Mutations in a minibinder against archaeal nitrogen regulatory protein P-II

The starting design is a helical minibinder of 89 residues, modelled with its third helix lying against a helix of an archaeal nitrogen regulatory protein P-II.

Target sequence: MKKIEAIIRETKFQEVKTKLTKLGIRGLTAYEVRGRGEQVGLLREGGNTDDYMSDDLVPKMKLEIVCIEEEVNKITSSIVANAYTGNSGDGKIFIYDVKDVIKISTGKNASQT

Starting binder sequence: GNEINYNSPFFQKIMHAILKAKKAGSRKLAVKSVAKIAKKAAKAGKVSKNKADYEFLLNIYESLFGDEEEDEKEVKEFKKALAAVFGPQ

Predicted starting complex, target first:
Amino acid sequence: MKKIEAIIRETKFQEVKTKLTKLGIRGLTAYEVRGRGEQVGLLREGGNTDDYMSDDLVPKMKLEIVCIEEEVNKITSSIVANAYTGNSGDGKIFIYDVKDVIKISTGKNASQT
Amino acid sequence: GNEINYNSPFFQKIMHAILKAKKAGSRKLAVKSVAKIAKKAAKAGKVSKNKADYEFLLNIYESLFGDEEEDEKEVKEFKKALAAVFGPQ
């Protein structure tokens, strides 16, 4: 089992959500976060760029998907394609190993499907 | 086994070429750019079988350009270029 976490632009969330639904991905958790990515230079005010580089956190959407290993490529490629603008701040995808999954309603783990 | 070699120099070059072609609005540019990278990889003898990289990059291409009418020749040409870098599928 793998967990995919993606941080994407809030403005790209609906497009990504729609594509993941078309792939048959139903177990999607999403929530608003605030993040700071790599900053591109800011307008200087009086000469010192360090003082005026933005350190503000901006709204992003965080997506969380737990899936089988065979689904990782289609999910991550779909997120990249549909969240892309070509500009700094498009986000990141993190892929984690998941030791186990327990379904609360049944108490069953991934091996007991 | 099924892991993407995201740090491969040809993987990154191909992914960037596909994404730039979408930004420019040209499916043909994606096919041409990837074919050019594939020729360079073949000349350098730097072809390595990687099904995961092949499938990931094909999915990017299809997801970005799948809304358009398919040109079967262009899709076939794109797949051929990917296979030249990542091995036959």

Along binder helix 3, F56 rests on target T76 and S77, I60 on target S77 and V80, and L64 on target A81. Polar contacts flank this hydrophobic row: binder A52 makes a backbone hydrogen bond to target N73, binder S63 hydrogen-bonds to target N82, and binder D67, in the following loop, forms a salt bridge with target K19. From helix 1, binder L19 covers target V80 and Y84, while binder I4 meets target N73. All structures and binding outcomes here are computational estimates, with no measurement behind them.

The first variant, L19K+A52L, changes the binder leucine over target V80 and Y84 and the alanine bonded to target N73. It is computed to be unfavorable against the start, which remains the incumbent, the best design so far. No reliable binding arrangement emerges. A charge on a hydrophobic patch is a plausible cost, but the bulkier residue at 52 could also contribute.

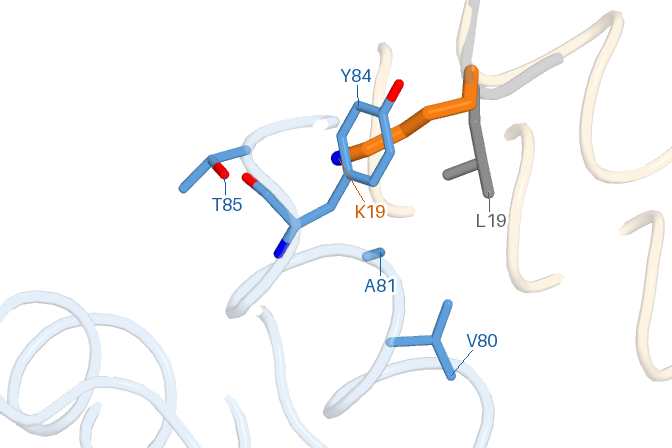
L19K laid onto the earlier design's pose near target V80, A81, Y84 and T85, with the old side chain gray, the new one orange and target residues blue. Dashes in these pictures mark polar contacts in a single prediction; some don't hold up in repeat predictions, and the text doesn't count them.

K23L+I60M replaces a helix 1 lysine that skims the target loop from Y84 to N87, along with the isoleucine on target S77 and V80. The pair is computed to be favorable and becomes the incumbent. Binder M60 lies across target V80 and A81, while L23 only brushes target Y84. Neighbors gain contacts too: binder F56 with target V80, N59 with target K74, and S63 through a hydrogen bond to target S78. Flexible methionine may let helix 3 settle more closely, though the two mutations' effects are not separated.

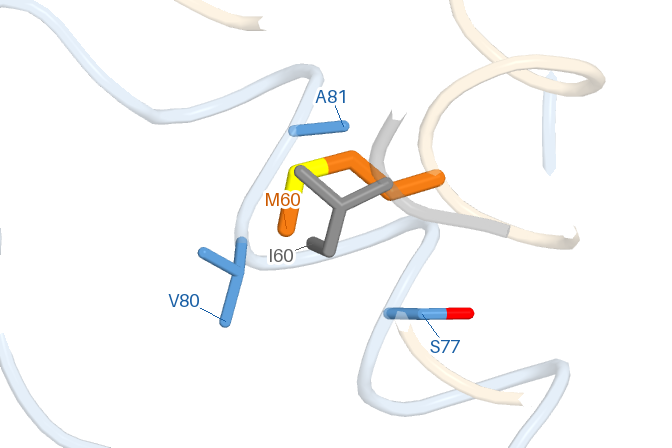
I60M with target S77, V80 and A81.

In F56L+N59E, the binder exchanges a ring that spans target N73, T76, S77 and V80, and an asparagine lying against target K74. The result is computed to be strongly unfavorable, and the binder cannot be placed with confidence. Glutamate might be expected to suit a nearby lysine, so suspicion falls on the lost aromatic surface, without proof.

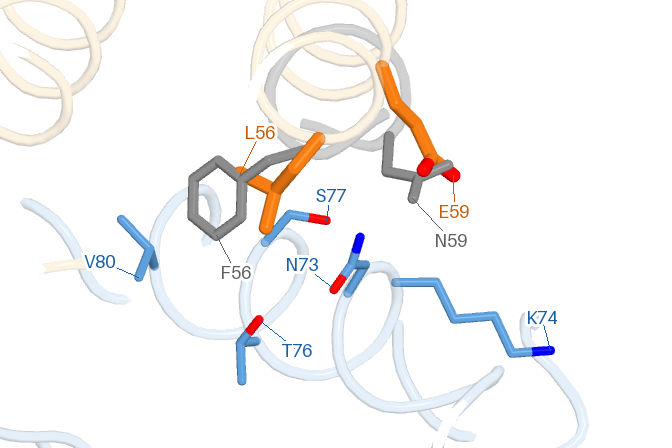
F56L+N59E with target N73, K74, T76, S77 and V80.

I4V+A84L alters a binder loop residue that now only grazes target N73 and a helix 4 alanine with no lasting target contact. Computed to be favorable, both mutations are carried forward. V4 grazes the same asparagine and L84 also lacks a steady partner on the target, so the contacts do not explain the gain.

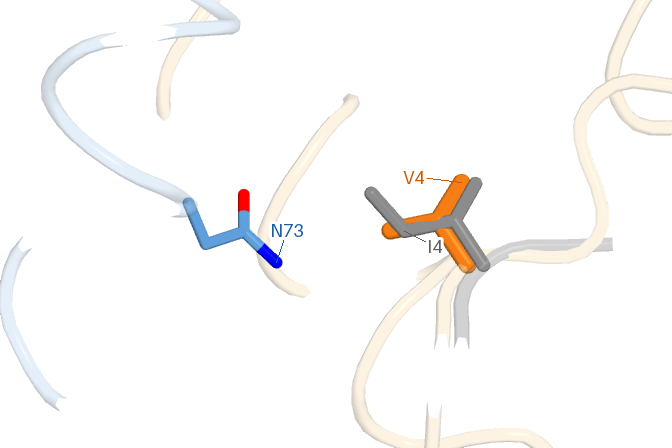
I4V with target N73.

L19F+F56L adds a ring where binder L19 touches target A81 and Y84, and removes the ring over target N73, T76, S77 and V80. This exchange is computed to be strongly unfavorable. Again the model finds no dependable placement. F56L is common to this variant and F56L+N59E, which suggests that leucine cannot stand in for the flat phenylalanine ring, although each time it has a companion.

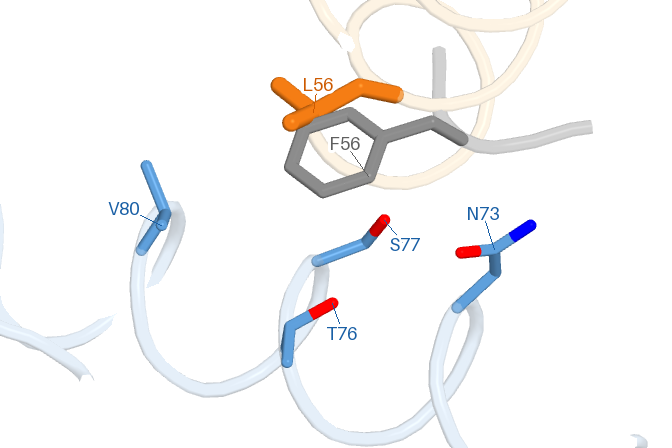
F56L with target N73, T76, S77 and V80.

F56T+N59S puts small hydroxyl side chains in place of that same phenylalanine and the asparagine beside target K74. The variant is computed to be strongly unfavorable, and its bound arrangement is uncertain. Both side chains shrink, probably leaving too little surface to seat helix 3.

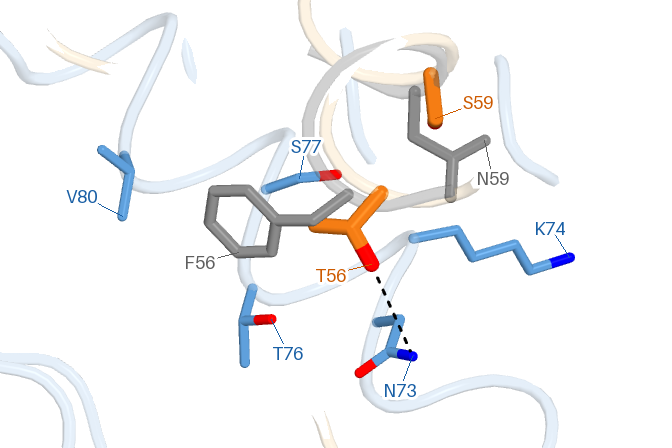
F56T+N59S with target N73, K74, T76, S77 and V80.

S63Q lengthens a binder serine that hydrogen-bonds to target S78 and N82 and has a backbone hydrogen bond to target K19. On its own, this mutation is computed to be strongly unfavorable. Q63 still touches target S78, but those hydrogen bonds vanish. Binder L19 and M60 also lose target A81, and F56 loses target V80. The site appears to need a short polar group, with glutamine too long to fit between the helices.

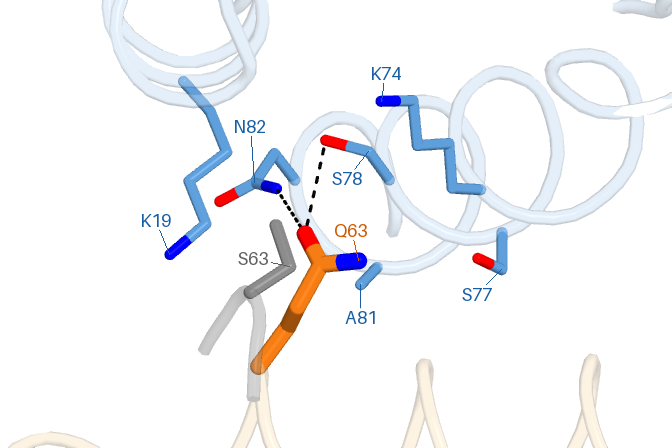
S63Q with target K19, K74, S77, S78, A81 and N82.

M60L swaps the binder methionine on target V80 and A81 for a branched residue of similar size. It is computed to be unfavorable. L60 keeps both partners and adds target S77, but binder F56 leaves target V80, N59 leaves target K74, and L19 shifts from target A81 to V80. Binder E3 also approaches the like-charged target E69. An unbranched chain may fit here with less disturbance to its neighbors.

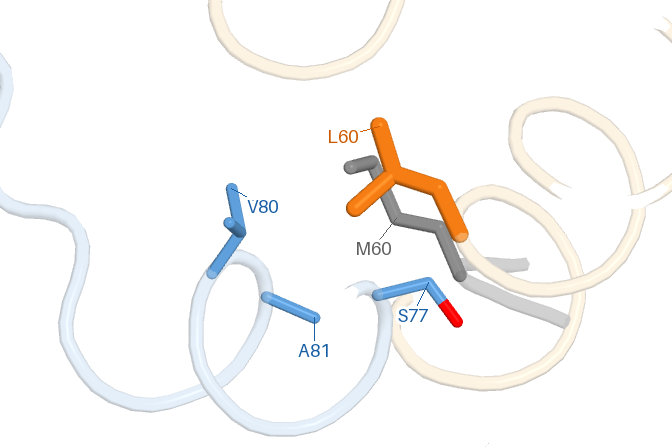
M60L with target S77, V80 and A81.

A52N+M60L combines that replacement over target V80 and A81 with a change to the alanine bonded to target N73. Together they are computed to be unfavorable. Both positions keep their contacts, and binder M15 and L19 reach target V80. However, L19 loses target A81, and binder F56 loses target V80 and its backbone bond to target N73. Leucine at 60 could account for the outcome, with no evident rescue from asparagine.

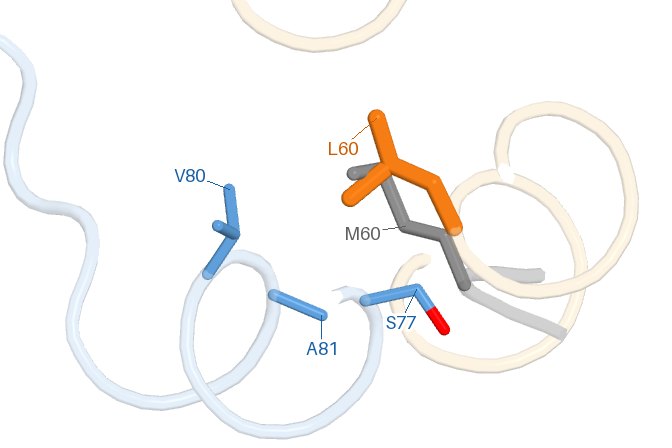
M60L in the A52N+M60L variant, with target S77, V80 and A81.

L64I moves the branch point of the helix 3 side chain resting on target A81. The change is computed to be favorable and joins the incumbent. I64 stays on target A81, and binder K22 now reaches that alanine as L19 leaves it. Isoleucine may give a better local fit. Binder F56 loses target V80 here too, so that contact seems dispensable.

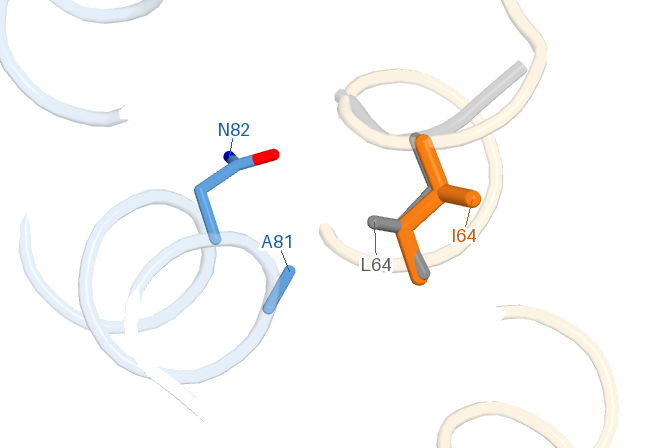
L64I with target A81 and N82.

Y6N shrinks a binder loop tyrosine in light contact with target T76. This is computed to be unfavorable. N6 has no persistent target contact, although binder F56 regains target V80. The ring may shelter the interface edge or support its own loop, but so faint a contact explains little.

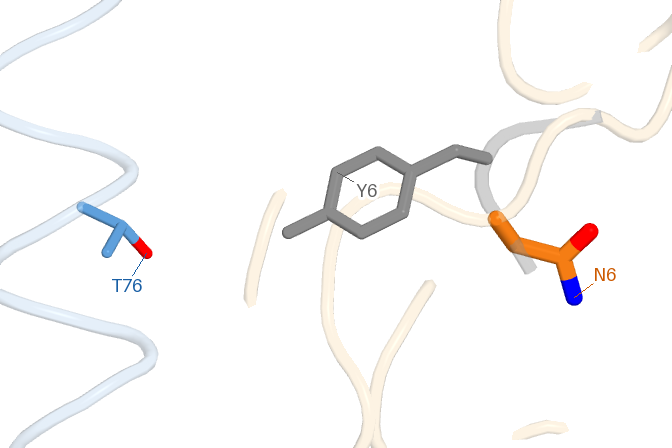
Y6N with target T76.

Y6L+L19V replaces the same tyrosine near target T76 and shortens the leucine on target Y84. The combination is computed to be unfavorable. L6 makes no stable contact, V19 retains target Y84, and binder F56 picks up target V80. Meanwhile binder K22 loses target A81, and L23, which rests on target Y84 in the incumbent, comes away. Helix 1 may sit less well, though losing the tyrosine could be enough.

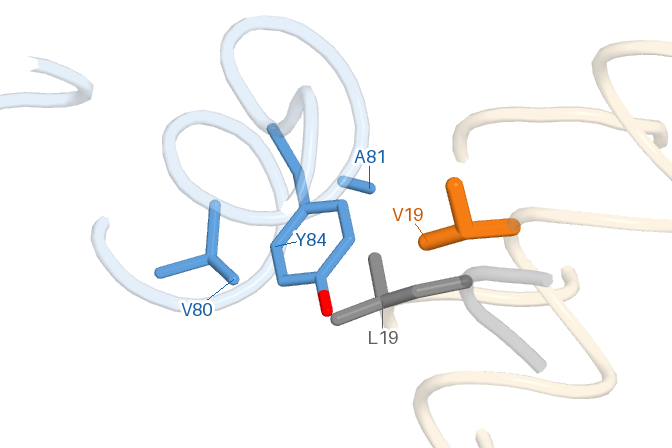
L19V with target V80, A81 and Y84.

A52H places a ring on the binder residue with a backbone hydrogen bond to target N73. It is computed to be roughly neutral, so the incumbent keeps alanine. The bond survives, though binder K22 slips off target A81. A backbone interaction plausibly depends little on the side chain, as its survival with asparagine also suggests.

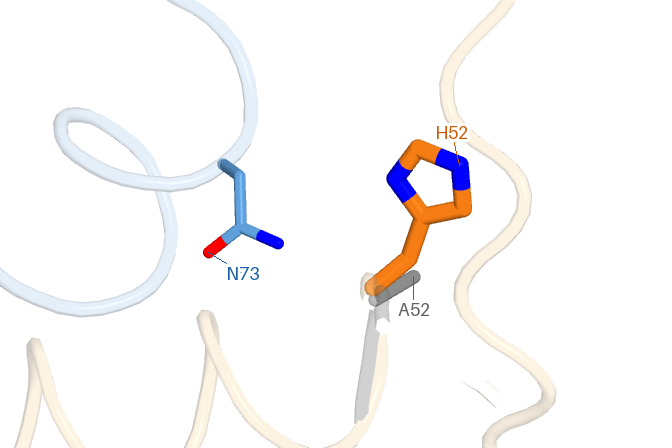
A52H with target N73.

E55Q+F56K neutralizes a helix 3 glutamate at the fringe of target N73 and puts lysine in place of the ring on target N73, T76 and S77. The pair is computed to be strongly unfavorable. K56 touches target N73 and makes a backbone bond to target S77, while Q55 has no regular partner. Binder positions 52, 56 and 59 all lose the hydrogen bonds to target N73 seen in the incumbent. The ring may help hold this polar cluster in register, though E55Q could share the blame.

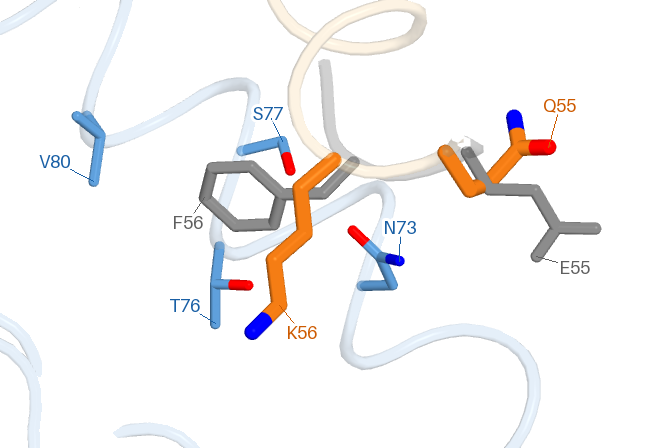
E55Q+F56K with target N73, T76, S77 and V80.

L19W+F56S enlarges the binder residue on target Y84 and cuts back the one on target N73, T76 and S77. It is computed to be unfavorable, by less than the earlier F56 replacements. W19 covers target Y84 and T85 and hydrogen-bonds to the Y84 backbone, while S56 hydrogen-bonds to target N73 and S77. Binder Y6 gains target V80 and H16 bonds to target Y84, but binder K22 and L23 lose target A81 and Y84, respectively. The new interactions may partly offset the missing phenylalanine.

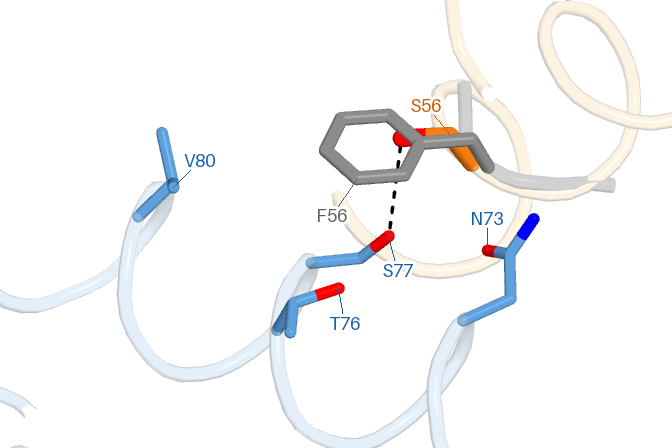
F56S with target N73, T76, S77 and V80.

K22E reverses the charge of a binder helix 1 lysine that forms a salt bridge with target E15, leans on target A81 and lies near target K12. The reversal is computed to be strongly unfavorable. E22 faces target E15 with a like charge, the A81 contact is gone, and binder N59 loses its hydrogen bond to target N73. Pairing with target E15 apparently matters more than relieving repulsion from target K12.

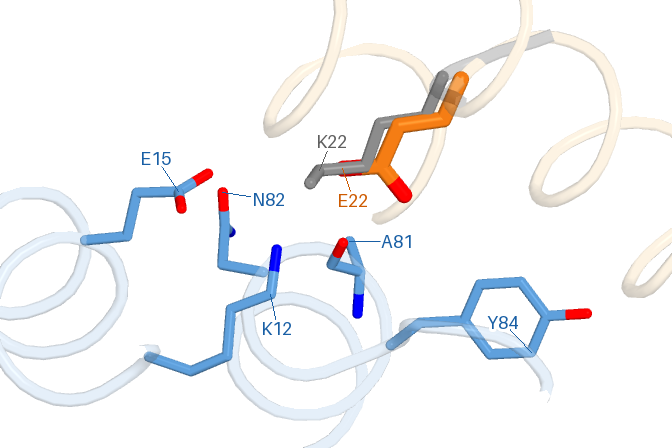
Binder K22E with target K12, E15, A81, N82 and Y84.

L19Y+M60I changes the leucine on target Y84 and returns the methionine over target V80 and A81 to the starting isoleucine. This variant is computed to be strongly unfavorable. Y19 adds target T85 and I60 adds target S77, yet binder K22 loses target A81, L23 loses target Y84, and F56 loses its backbone bond to target N73. As with M60L, branching at 60 may unsettle the neighbors, and the tyrosine may add its own cost.

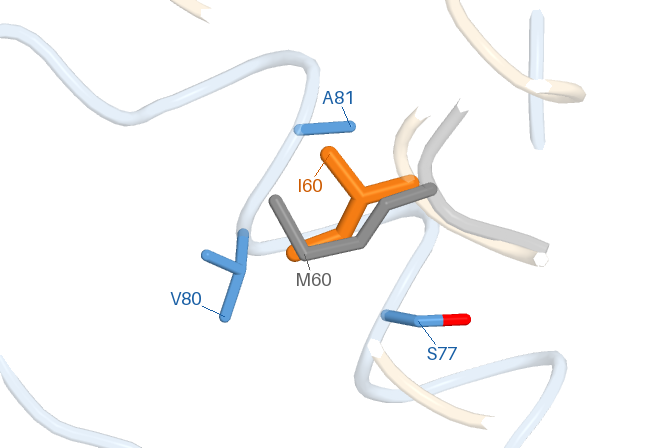
M60I with target S77, V80 and A81.

L19D+E55K puts an acid at the binder position on target Y84 and a base at the one skimming target N73. The outcome is computed to be unfavorable. D19 still meets target Y84, K55 settles against target N73, and binder M15 and F56 gain target Y84 and V80, respectively. Once more, binder K22 leaves target A81 and L23 leaves target Y84. Aspartate probably suits this nonpolar patch poorly, but its effect is not isolated.

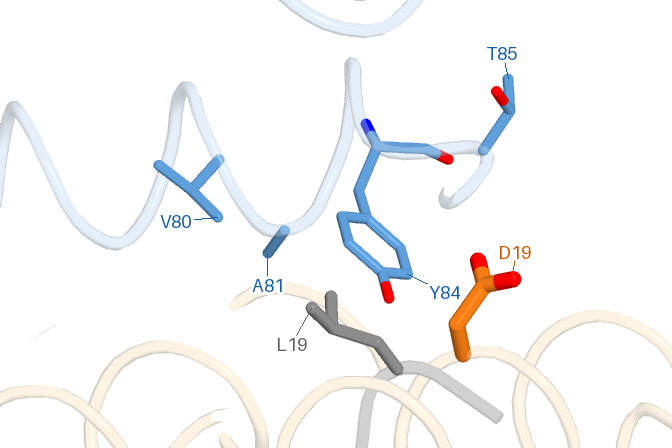
L19D with target V80, A81, Y84 and T85.

P9E+I64V changes a helix 1 proline with no consistent target contact and trims the isoleucine on target A81. Computed to be about neutral, it leaves the incumbent in place. E9 finds no steady partner, and V64 only brushes target K19 and A81. The smaller side chain seems tolerated, unless P9E masks a cost.

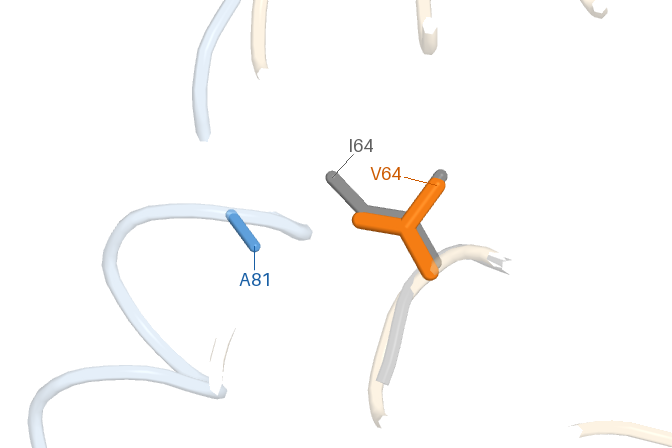
I64V with target A81.

The best design overall carries I4V+K23L+I60M+L64I+A84L. It is computed to be strongly favorable relative to the start, and its interface is predicted with confidence.

Final binder sequence: GNEVNYNSPFFQKIMHAILKAKLAGSRKLAVKSVAKIAKKAAKAGKVSKNKADYEFLLNMYESIFGDEEEDEKEVKEFKKALALVFGPQ

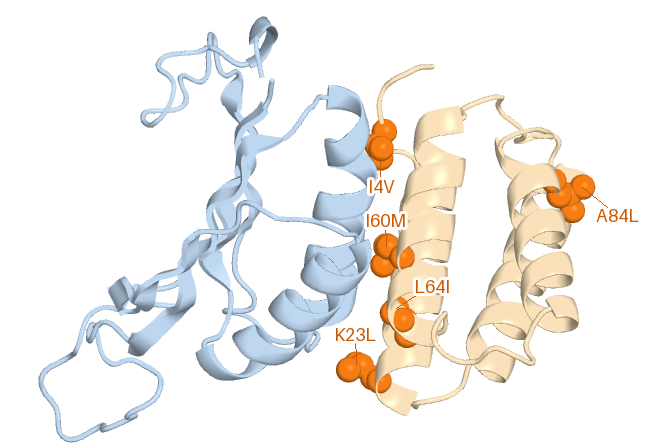
The whole final complex, with the target pale blue, the binder pale orange and side chains that differ from the start as orange spheres.

Against this target, the predictions favor a hydrophobic row on binder helix 3: phenylalanine at 56 over target N73, T76 and S77, unbranched methionine at 60 over target V80 and A81, and isoleucine, or perhaps valine, at 64 on target A81. They favor a small serine at 63 for hydrogen bonds to target S78 and N82. At the ends of the row, the best model has binder A52, F56 and N59 bonded to target N73, and binder D67 paired with target K19 and K22. Position 52 also accepts histidine.

On binder helix 1, the predictions favor lysine at 22 facing target E15, with leucines at 19 and 23 against target Y84. They also favor keeping binder Y6. The clearest things to avoid, each shown by a single mutation, are glutamine at 63 and glutamate at 22, followed by leucine at 60 and asparagine at 6. Every variant replacing binder F56 or L19 is also predicted to bind less well, though always with a second mutation present. Extra contacts at a mutated position often fail to pay off in these models when its neighbors lose theirs.